The target was the toxin CcdB from Xanthomonadaceae.

Target sequence: MSQFCVYANADPASRRAVPCWLNVQSDLIDTVESRVVVPLLPPEQAGPLLTRLMPALPVAGETMVMDTAQITSVPMQMLGPQVANLSSERLLIIEALDFLTHGI

Starting nanobody, numbered sequentially along the chain: EVQLVESGGGLVQPGGSLTLSCAASGSNVNLYYMAWYRQAPGKKRELVAGIATDGSINYMDSVKGRFTISRDNAKNSVYLQMNSLRAEDTAVYYCAAYDFRYSGDIYWGQGTLVTVSS

A model of the two together, with the target as the first chain:
Amino acid sequence: MSQFCVYANADPASRRAVPCWLNVQSDLIDTVESRVVVPLLPPEQAGPLLTRLMPALPVAGETMVMDTAQITSVPMQMLGPQVANLSSERLLIIEALDFLTHGI
Amino acid sequence: EVQLVESGGGLVQPGGSLTLSCAASGSNVNLYYMAWYRQAPGKKRELVAGIATDGSINYMDSVKGRFTISRDNAKNSVYLQMNSLRAEDTAVYYCAAYDFRYSGDIYWGQGTLVTVSS
Repeated sequence: MSQFCVYANADPASRRAVPCWLNVQSDLIDTVESRVVVPLLPPEQAGPLLTRLMPALPVAGETMVMDTAQITSVPMQMLGPQVANLSSERLLIIEALDFLTHGI
Repeated sequence: EVQLVESGGGLVQPGGSLTLSCAASGSNVNLYYMAWYRQAPGKKRELVAGIATDGSINYMDSVKGRFTISRDNAKNSVYLQMNSLRAEDTAVYYCAAYDFRYSGDIYWGQGTLVTVSS
């Protein structure tokens, strides 16, 4: 599992609401059985948006919204196959995380 | 709901070429993120190439320039043209259809074996 890669949600029960997970955990940090992830949502499911906190990201040709405030840790088995690599979008992702944690 | 059947795998010499085909039924391939994955013995299944509903294409770095994914909506099929094959390309190749925008479901084919050996 690599940082800034997107993985399908392996849980059938939540997959409609959260189709995929964005891995935000550094490759230098190995928590073995889990990863720190942010849900990616279809735009029509996102609530009122703060642009800096909830950026729109291009995920395999689809626009998805990074639901940064719902950052969580998931077991490795919740991460299905990789569907995208968003390393080229890392500035937007990092800015959203910094905004969440520092307000700036 | 979509069903996927892969074909075109086989034994090929290093430097050779193969074309894999993925025929879909039950739904149209243009409604899904379509992808080829591969799994070598003892390794995790990895994304090889994908083609999105809007036609955007991505490849893993090690196959870029050697493999080409394409979609033919009229034949309801997806293809993987594999050129300049190497021993490390030996794997079972799987076609996948991902509806991550609506249902979040992933549909898999049965897989087709590609062996690159002298």

All structures and effects on binding described here are a prediction model's best guesses, and none was measured.

## Candidate 1: I106V

I106, in the nanobody's CDR3 loop, rested against the target's A8 and P81. Shortening it to valine was expected to hurt binding. The model could not place the mutant with confidence, but valine is one carbon smaller and may have filled that nonpolar patch less well. The starting design remained the incumbent.

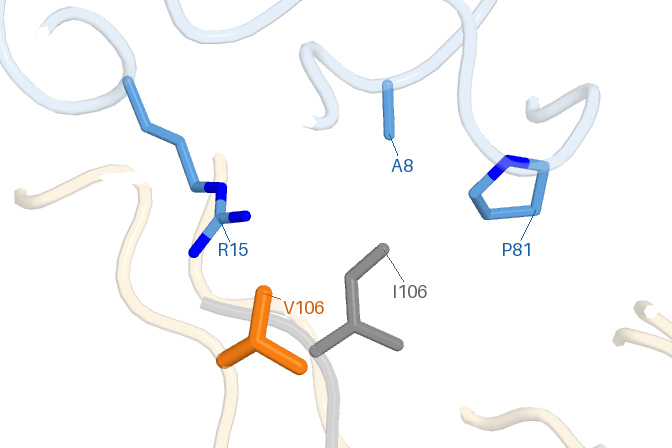
I106V near A8, R15 and P81, with the old side chain in gray, the new one in orange and target residues in blue. In every panel, a dashed line is a polar contact in that particular model; a bond that most other predictions lack is treated as absent in the text.

## Candidate 2: Y98G, F100A and G104K

Three CDR3 residues changed together. Y98 lay against target A8 and V83 and hydrogen-bonded to the backbone of P19, F100 covered target V59, E62 and M64, and G104 grazed target R15.

The combination was predicted to be severely damaging, and no reliable pose emerged. Removing two aromatic rings probably cost much of the buried surface, and a lysine near R15 may have added charge repulsion.

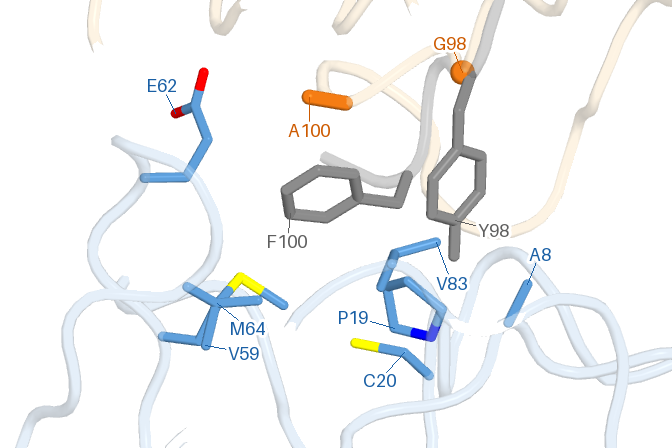
F100A and Y98G laid onto the incumbent's pose, with target A8, P19, V59, E62, M64 and V83.

## Candidate 3: F100W, R101I and S103F

F100 sat on target V59, E62 and M64, while its neighbor R101 formed salt bridges with target E44 and E62. S103 only brushed target R15 and R16.

This candidate was a poorer predicted binder, with an uncertain placement. Isoleucine cannot pair with acidic side chains as arginine does, which is a plausible cause, though either new ring might also have fitted badly.

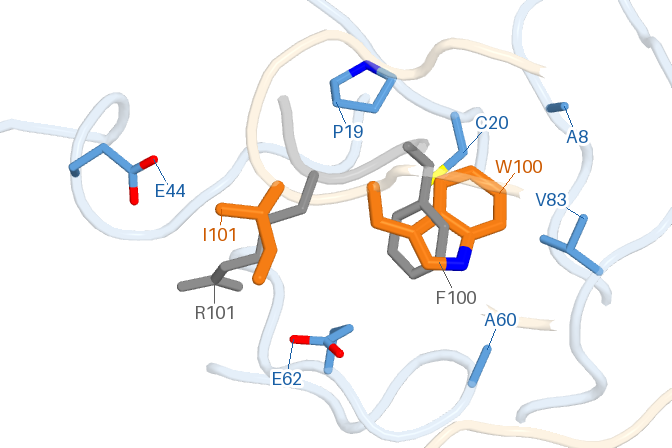
F100W and R101I among target residues including P19, E44, A60, E62 and V83.

## Candidate 4: Y33A

In CDR1, Y33 leaned on target A60 and hydrogen-bonded to the backbone of V83. Cutting it back to alanine was predicted to be tolerated, with about the same standing as the incumbent.

The nanobody adopted a different pose, in which A33 lightly touched target P81, Q82 and V83. The rearrangement may have made up for the missing ring. With no clear gain, the mutation was not kept.

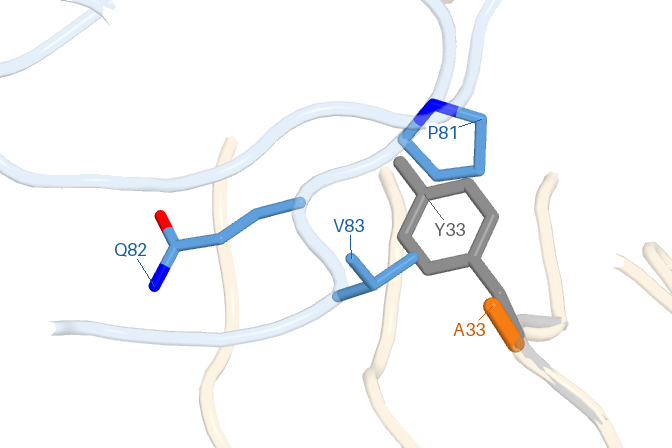
Y33A beside target P81, Q82 and V83, with the old binder laid onto the new pose.

## Candidate 5: F100S

Here F100 changed alone, giving up the ring that covered target V59, E62 and M64. Serine was predicted to destabilize the complex. Its contacts could not be read reliably, but a small polar side chain is probably a weak partner for valine and methionine.

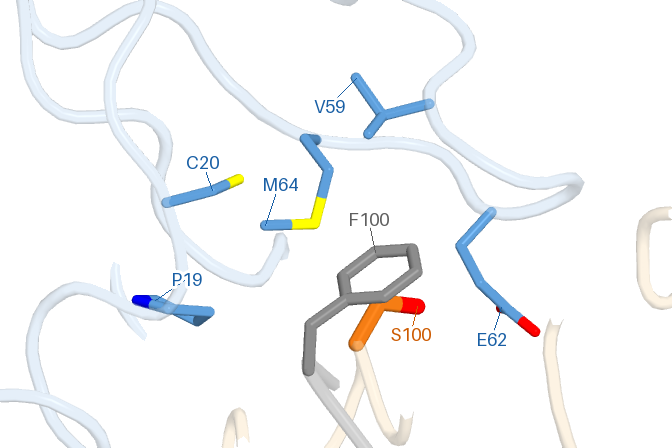
F100S with target P19, C20, V59, E62 and M64.

## Candidate 6: T53S

T53, in CDR2, formed a hydrogen bond with target E62. The swap to serine was expected to hurt, and it left the binding mode unresolved. Serine retains the hydroxyl, so the hydrogen bond alone does not explain this. Threonine's methyl group may have helped orient the side chain or support the loop.

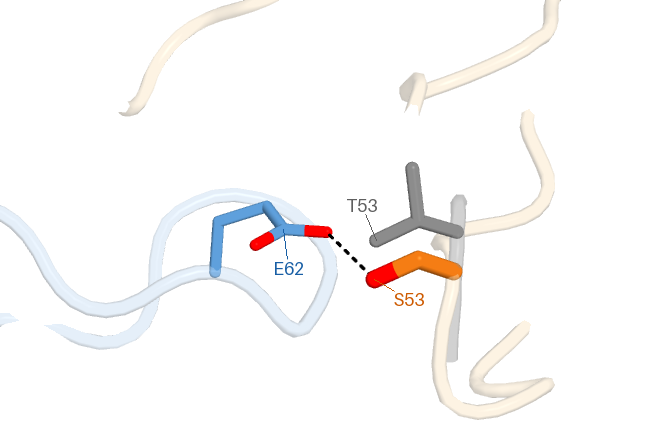
T53S next to target E62.

## Candidate 7: D54T

The adjacent CDR2 residue, D54, sat against target G61. Threonine here was predicted to be advantageous, and this candidate became the incumbent.

T54 made only glancing contact with G61, so tighter packing does not account for the gain. One possibility is that removing a negative charge eased the approach to a surface bearing the acidic E62.

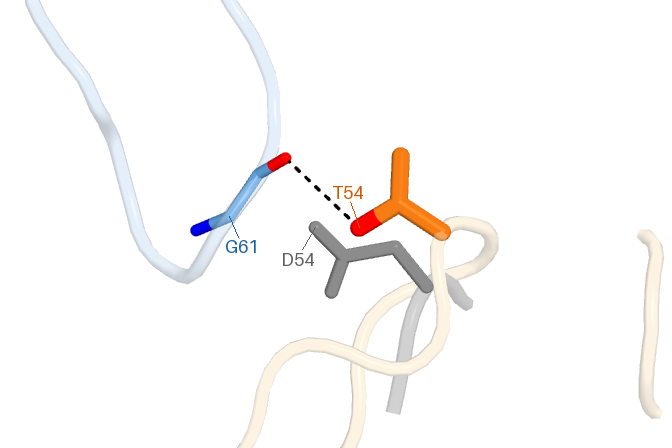
D54T next to target G61.

## Candidate 8: F100L

With D54T in place, F100 touched target V59, A60, E62 and V83. Replacing it with leucine produced a much poorer predicted binder that had no dependable pose. Leucine is also hydrophobic, so this arrangement of the interface seemed to need the reach or flat shape of the ring.

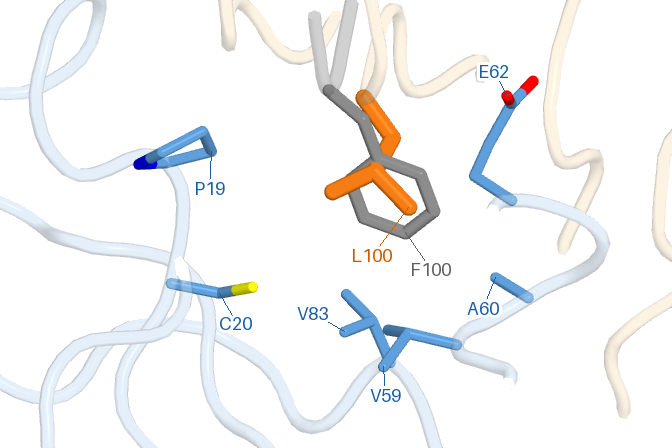
F100L with target P19, C20, V59, A60, E62 and V83.

## Candidate 9: I106V

The first mutation returned on the D54T background, where I106 still met target A8 and P81. It was predicted to destabilize the complex severely. Again the model settled on no trustworthy placement, and the result suggested that this contact needed isoleucine's full length.

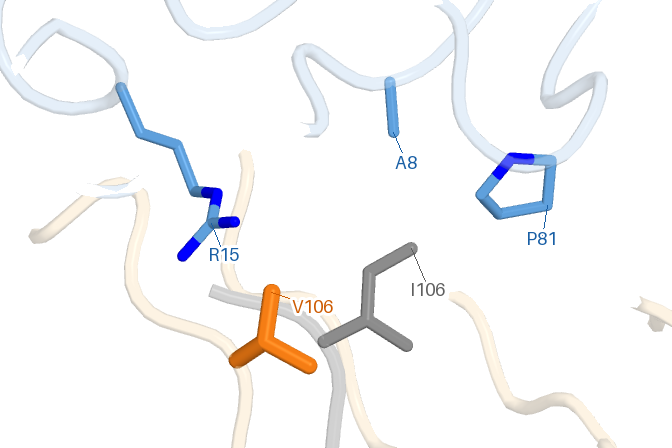
I106V with target A8, R15 and P81.

## Candidate 10: T53S, F100L and I106V

This candidate combined three conservative mutations. T53 had touched and hydrogen-bonded to target E62, F100 had covered V59, A60, E62 and V83, and I106 had rested on A8 and P81.

Together they were expected to hurt badly, and the pose was uncertain. Each had been unfavorable alone, and nothing suggested that the smaller side chains compensated for one another.

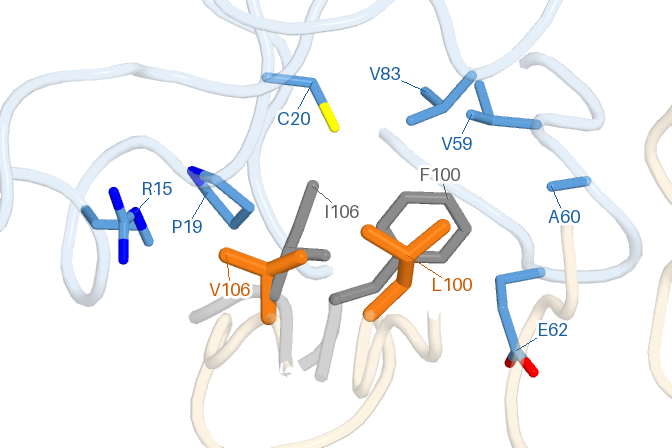
F100L and I106V among target residues including R15, P19, V59, E62 and V83.

## Candidate 11: Y32N, T54D and I106V

Y32, in CDR1, had no consistent contact with the target. T54, here reverted to aspartate, grazed target G61, and I106 lay on target A8 and P81. The set was predicted to be damaging, so the D54T design stayed the incumbent.

N32 pressed against target E62 and hydrogen-bonded to it, D54 still only grazed G61, and V106 met R15. Meanwhile, the binder's T53 lost its hold on E62, and framework residue L47 came away from target V83. The new bond apparently did not offset these losses, in a candidate that also undid the earlier gain at position 54.

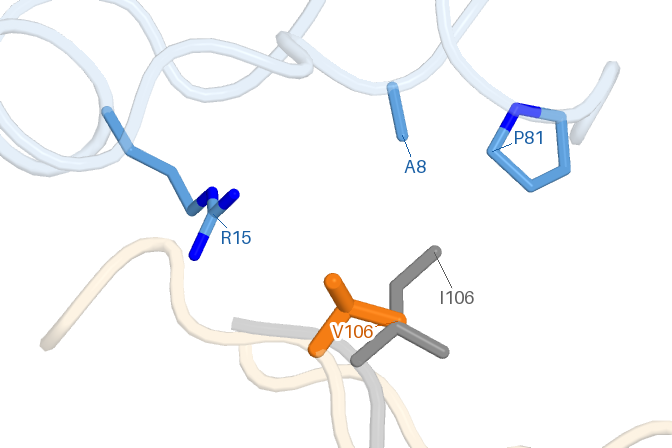
I106V shown with target A8, R15 and P81.

## Candidate 12: Y32N, F100L and G104A

In the incumbent, Y32 lacked a steady partner, F100 covered target V59, A60, E62 and V83, and G104 skimmed target R15 and P19. Changing all three gave a better predicted binder, which became the new incumbent.

The pose shifted. N32 hydrogen-bonded to target E62 and the backbone of A60, L100 settled on V83, and A104 leaned on R15. The binder's Y33 moved from target A60 to P81 and V83, L47 gained contact with P81, and Y37 lost both P81 and its bond to the Q82 backbone.

Leucine had been damaging alone, so its partners evidently mattered. Perhaps N32 took over the polar groups around A60 and E62, leaving a smaller site that suited leucine. No single mutation could be given the credit.

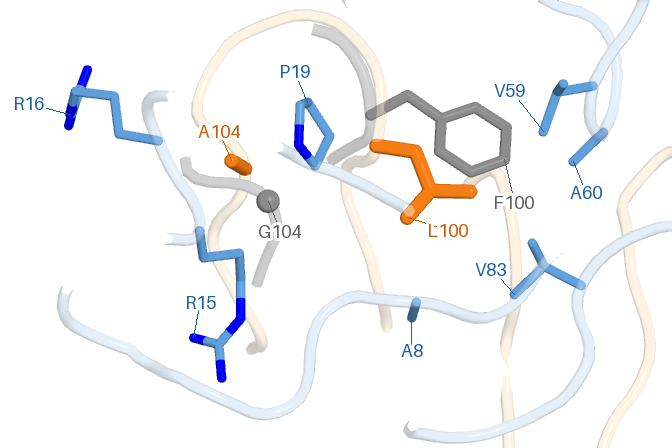
F100L and G104A with target A8, R15, R16, P19, V59, A60 and V83.

## Candidate 13: Y98D, A104E and I106E

Three CDR3 positions became acidic. In the shifted pose, Y98 lay against target A8 and P81, while A104 and I106 both touched target R15.

The mutations were predicted to destabilize the complex greatly, and no convincing pose was found. Although an arginine might seem to invite acidic partners, these changes removed nonpolar surface and clustered like charges that would probably be costly to bury.

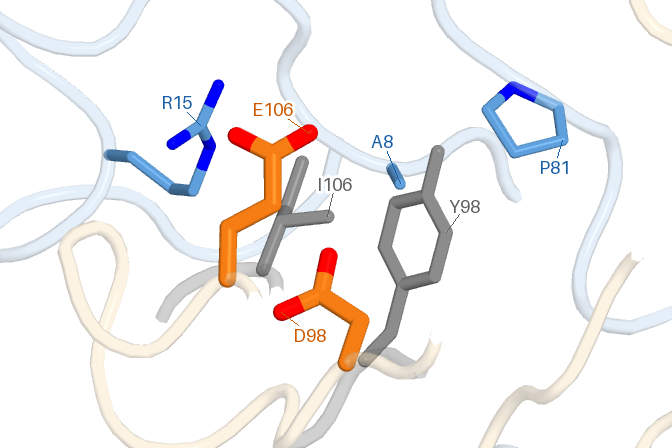
I106E and Y98D laid onto the incumbent's pose, with target A8, R15 and P81.

## Candidate 14: N30S, Y33A and L100F

N30, in CDR1, was in faint contact with target E62. Y33 rested on target P81 and V83, and L100 also touched V83.

This trio was expected to hurt considerably. Without a reliable structure, the loss could not be divided between the two smaller CDR1 side chains and the restored ring in CDR3.

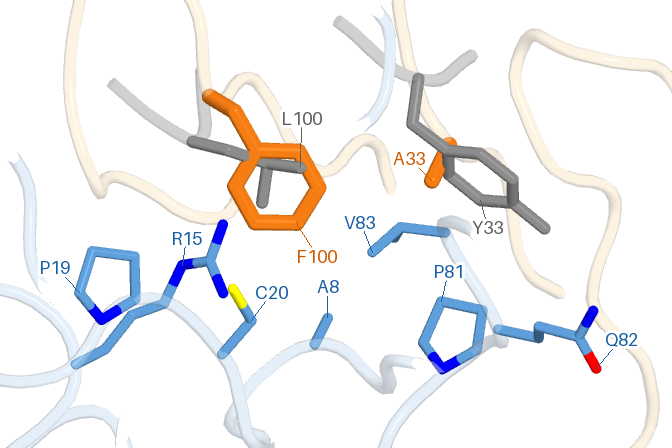
L100F and Y33A among target residues including A8, P19, P81, Q82 and V83.

## Candidate 15: N58V

N58, in CDR2, only just reached target Q82. Valine in its place was predicted to be highly damaging, leaving the nanobody's position in doubt.

So slight a contact does not explain so large an effect. Asparagine's amide may have suited the polar groups of Q82, or the branched valine may have disturbed the nanobody locally.

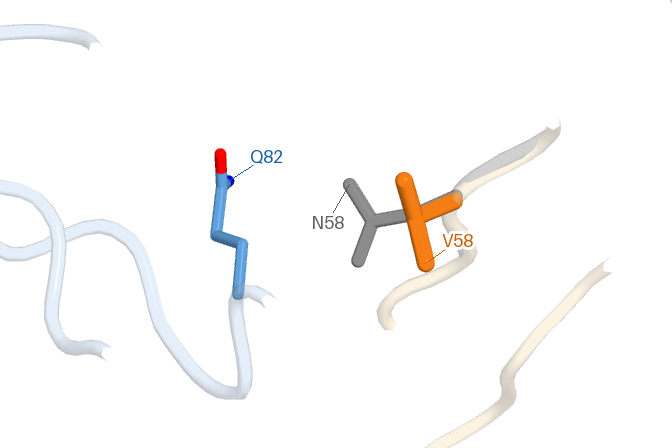
N58V laid onto the incumbent's pose, beside target Q82.

## Candidate 16: L100F

L100, which touched target V83, was returned to phenylalanine with no other change. The result was a far poorer predicted binder with no well-defined pose.

This mirrored candidate 8: once N32 and A104 were present, the preference at position 100 had reversed. The shifted interface may no longer have had room for the ring. This mutation alone could also have accounted for candidate 14.

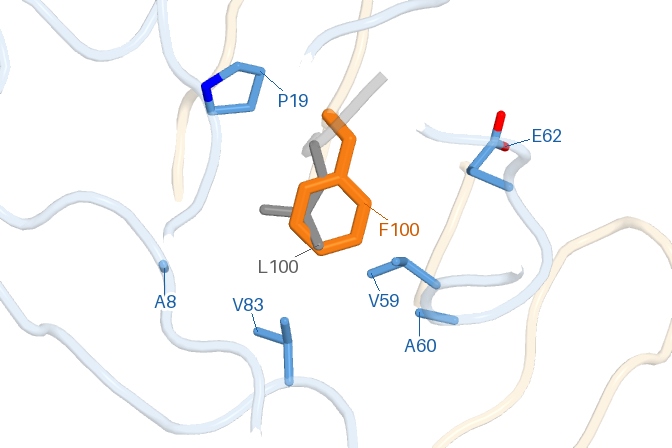
L100F with target A8, P19, V59, A60, E62 and V83.

## Candidate 17: Y33A

Y33, now lying on target P81 and V83, was again changed to alanine on its own. This time the mutation was expected to help, and it was kept.

A33 stayed in contact with P81, which the binder's A35 now reached as well. The binder's A52 met target V83, and L47 moved from P81 to G80. Removing the bulky ring probably let this stretch of the target settle against a flatter surface, a benefit not seen in the starting design.

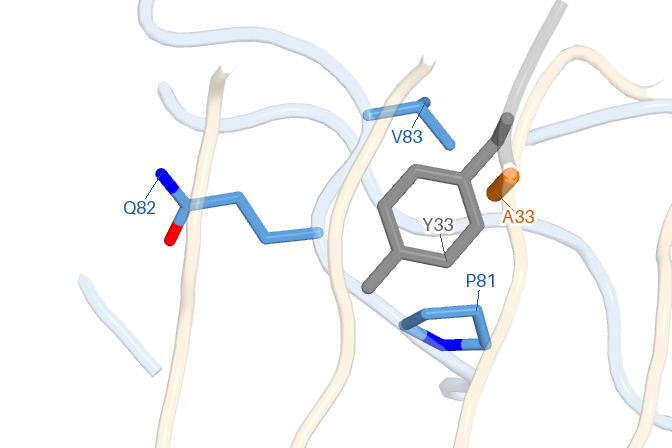
Y33A with target P81, Q82 and V83.

## The final design

Candidate 17 was the best design overall. It carried Y32N, Y33A, D54T, F100L and G104A, and was a far better predicted binder than the starting nanobody, with a confidently modelled interface.

Final sequence: EVQLVESGGGLVQPGGSLTLSCAASGSNVNLNAMAWYRQAPGKKRELVAGIATTGSINYMDSVKGRFTISRDNAKNSVYLQMNSLRAEDTAVYYCAAYDLRYSADIYWGQGTLVTVSS

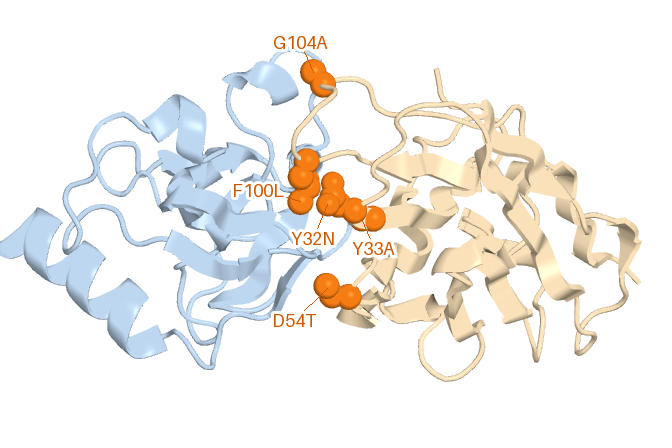
The whole final complex, with the target in pale blue, the binder in pale orange and side chains that differ from the start as orange spheres.

## What this target wants from a binder

The predictions favored polar partners around the target's E62. The binder's N30 and N32 hydrogen-bonded to it, with N32 also reaching the A60 backbone, and R101 formed salt bridges to both E62 and E44. Nearby, T53 and T54 rested on target A60. Threonine fared better than serine at 53 and aspartate at 54.

Along target G80 to V83, the favored surface was compact and nonpolar: A33 and A35 against P81, L47 against G80, and A52 and L100 against V83, with L100 also touching P19. The binder's S56 and N58 supplied hydrogen bonds to Q82.

Around target R15, the predictions favored packing and backbone hydrogen bonds. The binder's Y98 spanned A8, R15 and P81, I106 lay on A10, P12 and R15, and the backbones of D99 and A104 bonded to R15.

The changes to avoid were valine at 58 or 106, serine at 100, and the combinations that removed Y98 or R101 or crowded CDR3 with acids. The best size at positions 33 and 100 depended on the rest of the binder: alanine and leucine came out ahead only in designs that also carried N32 and A104.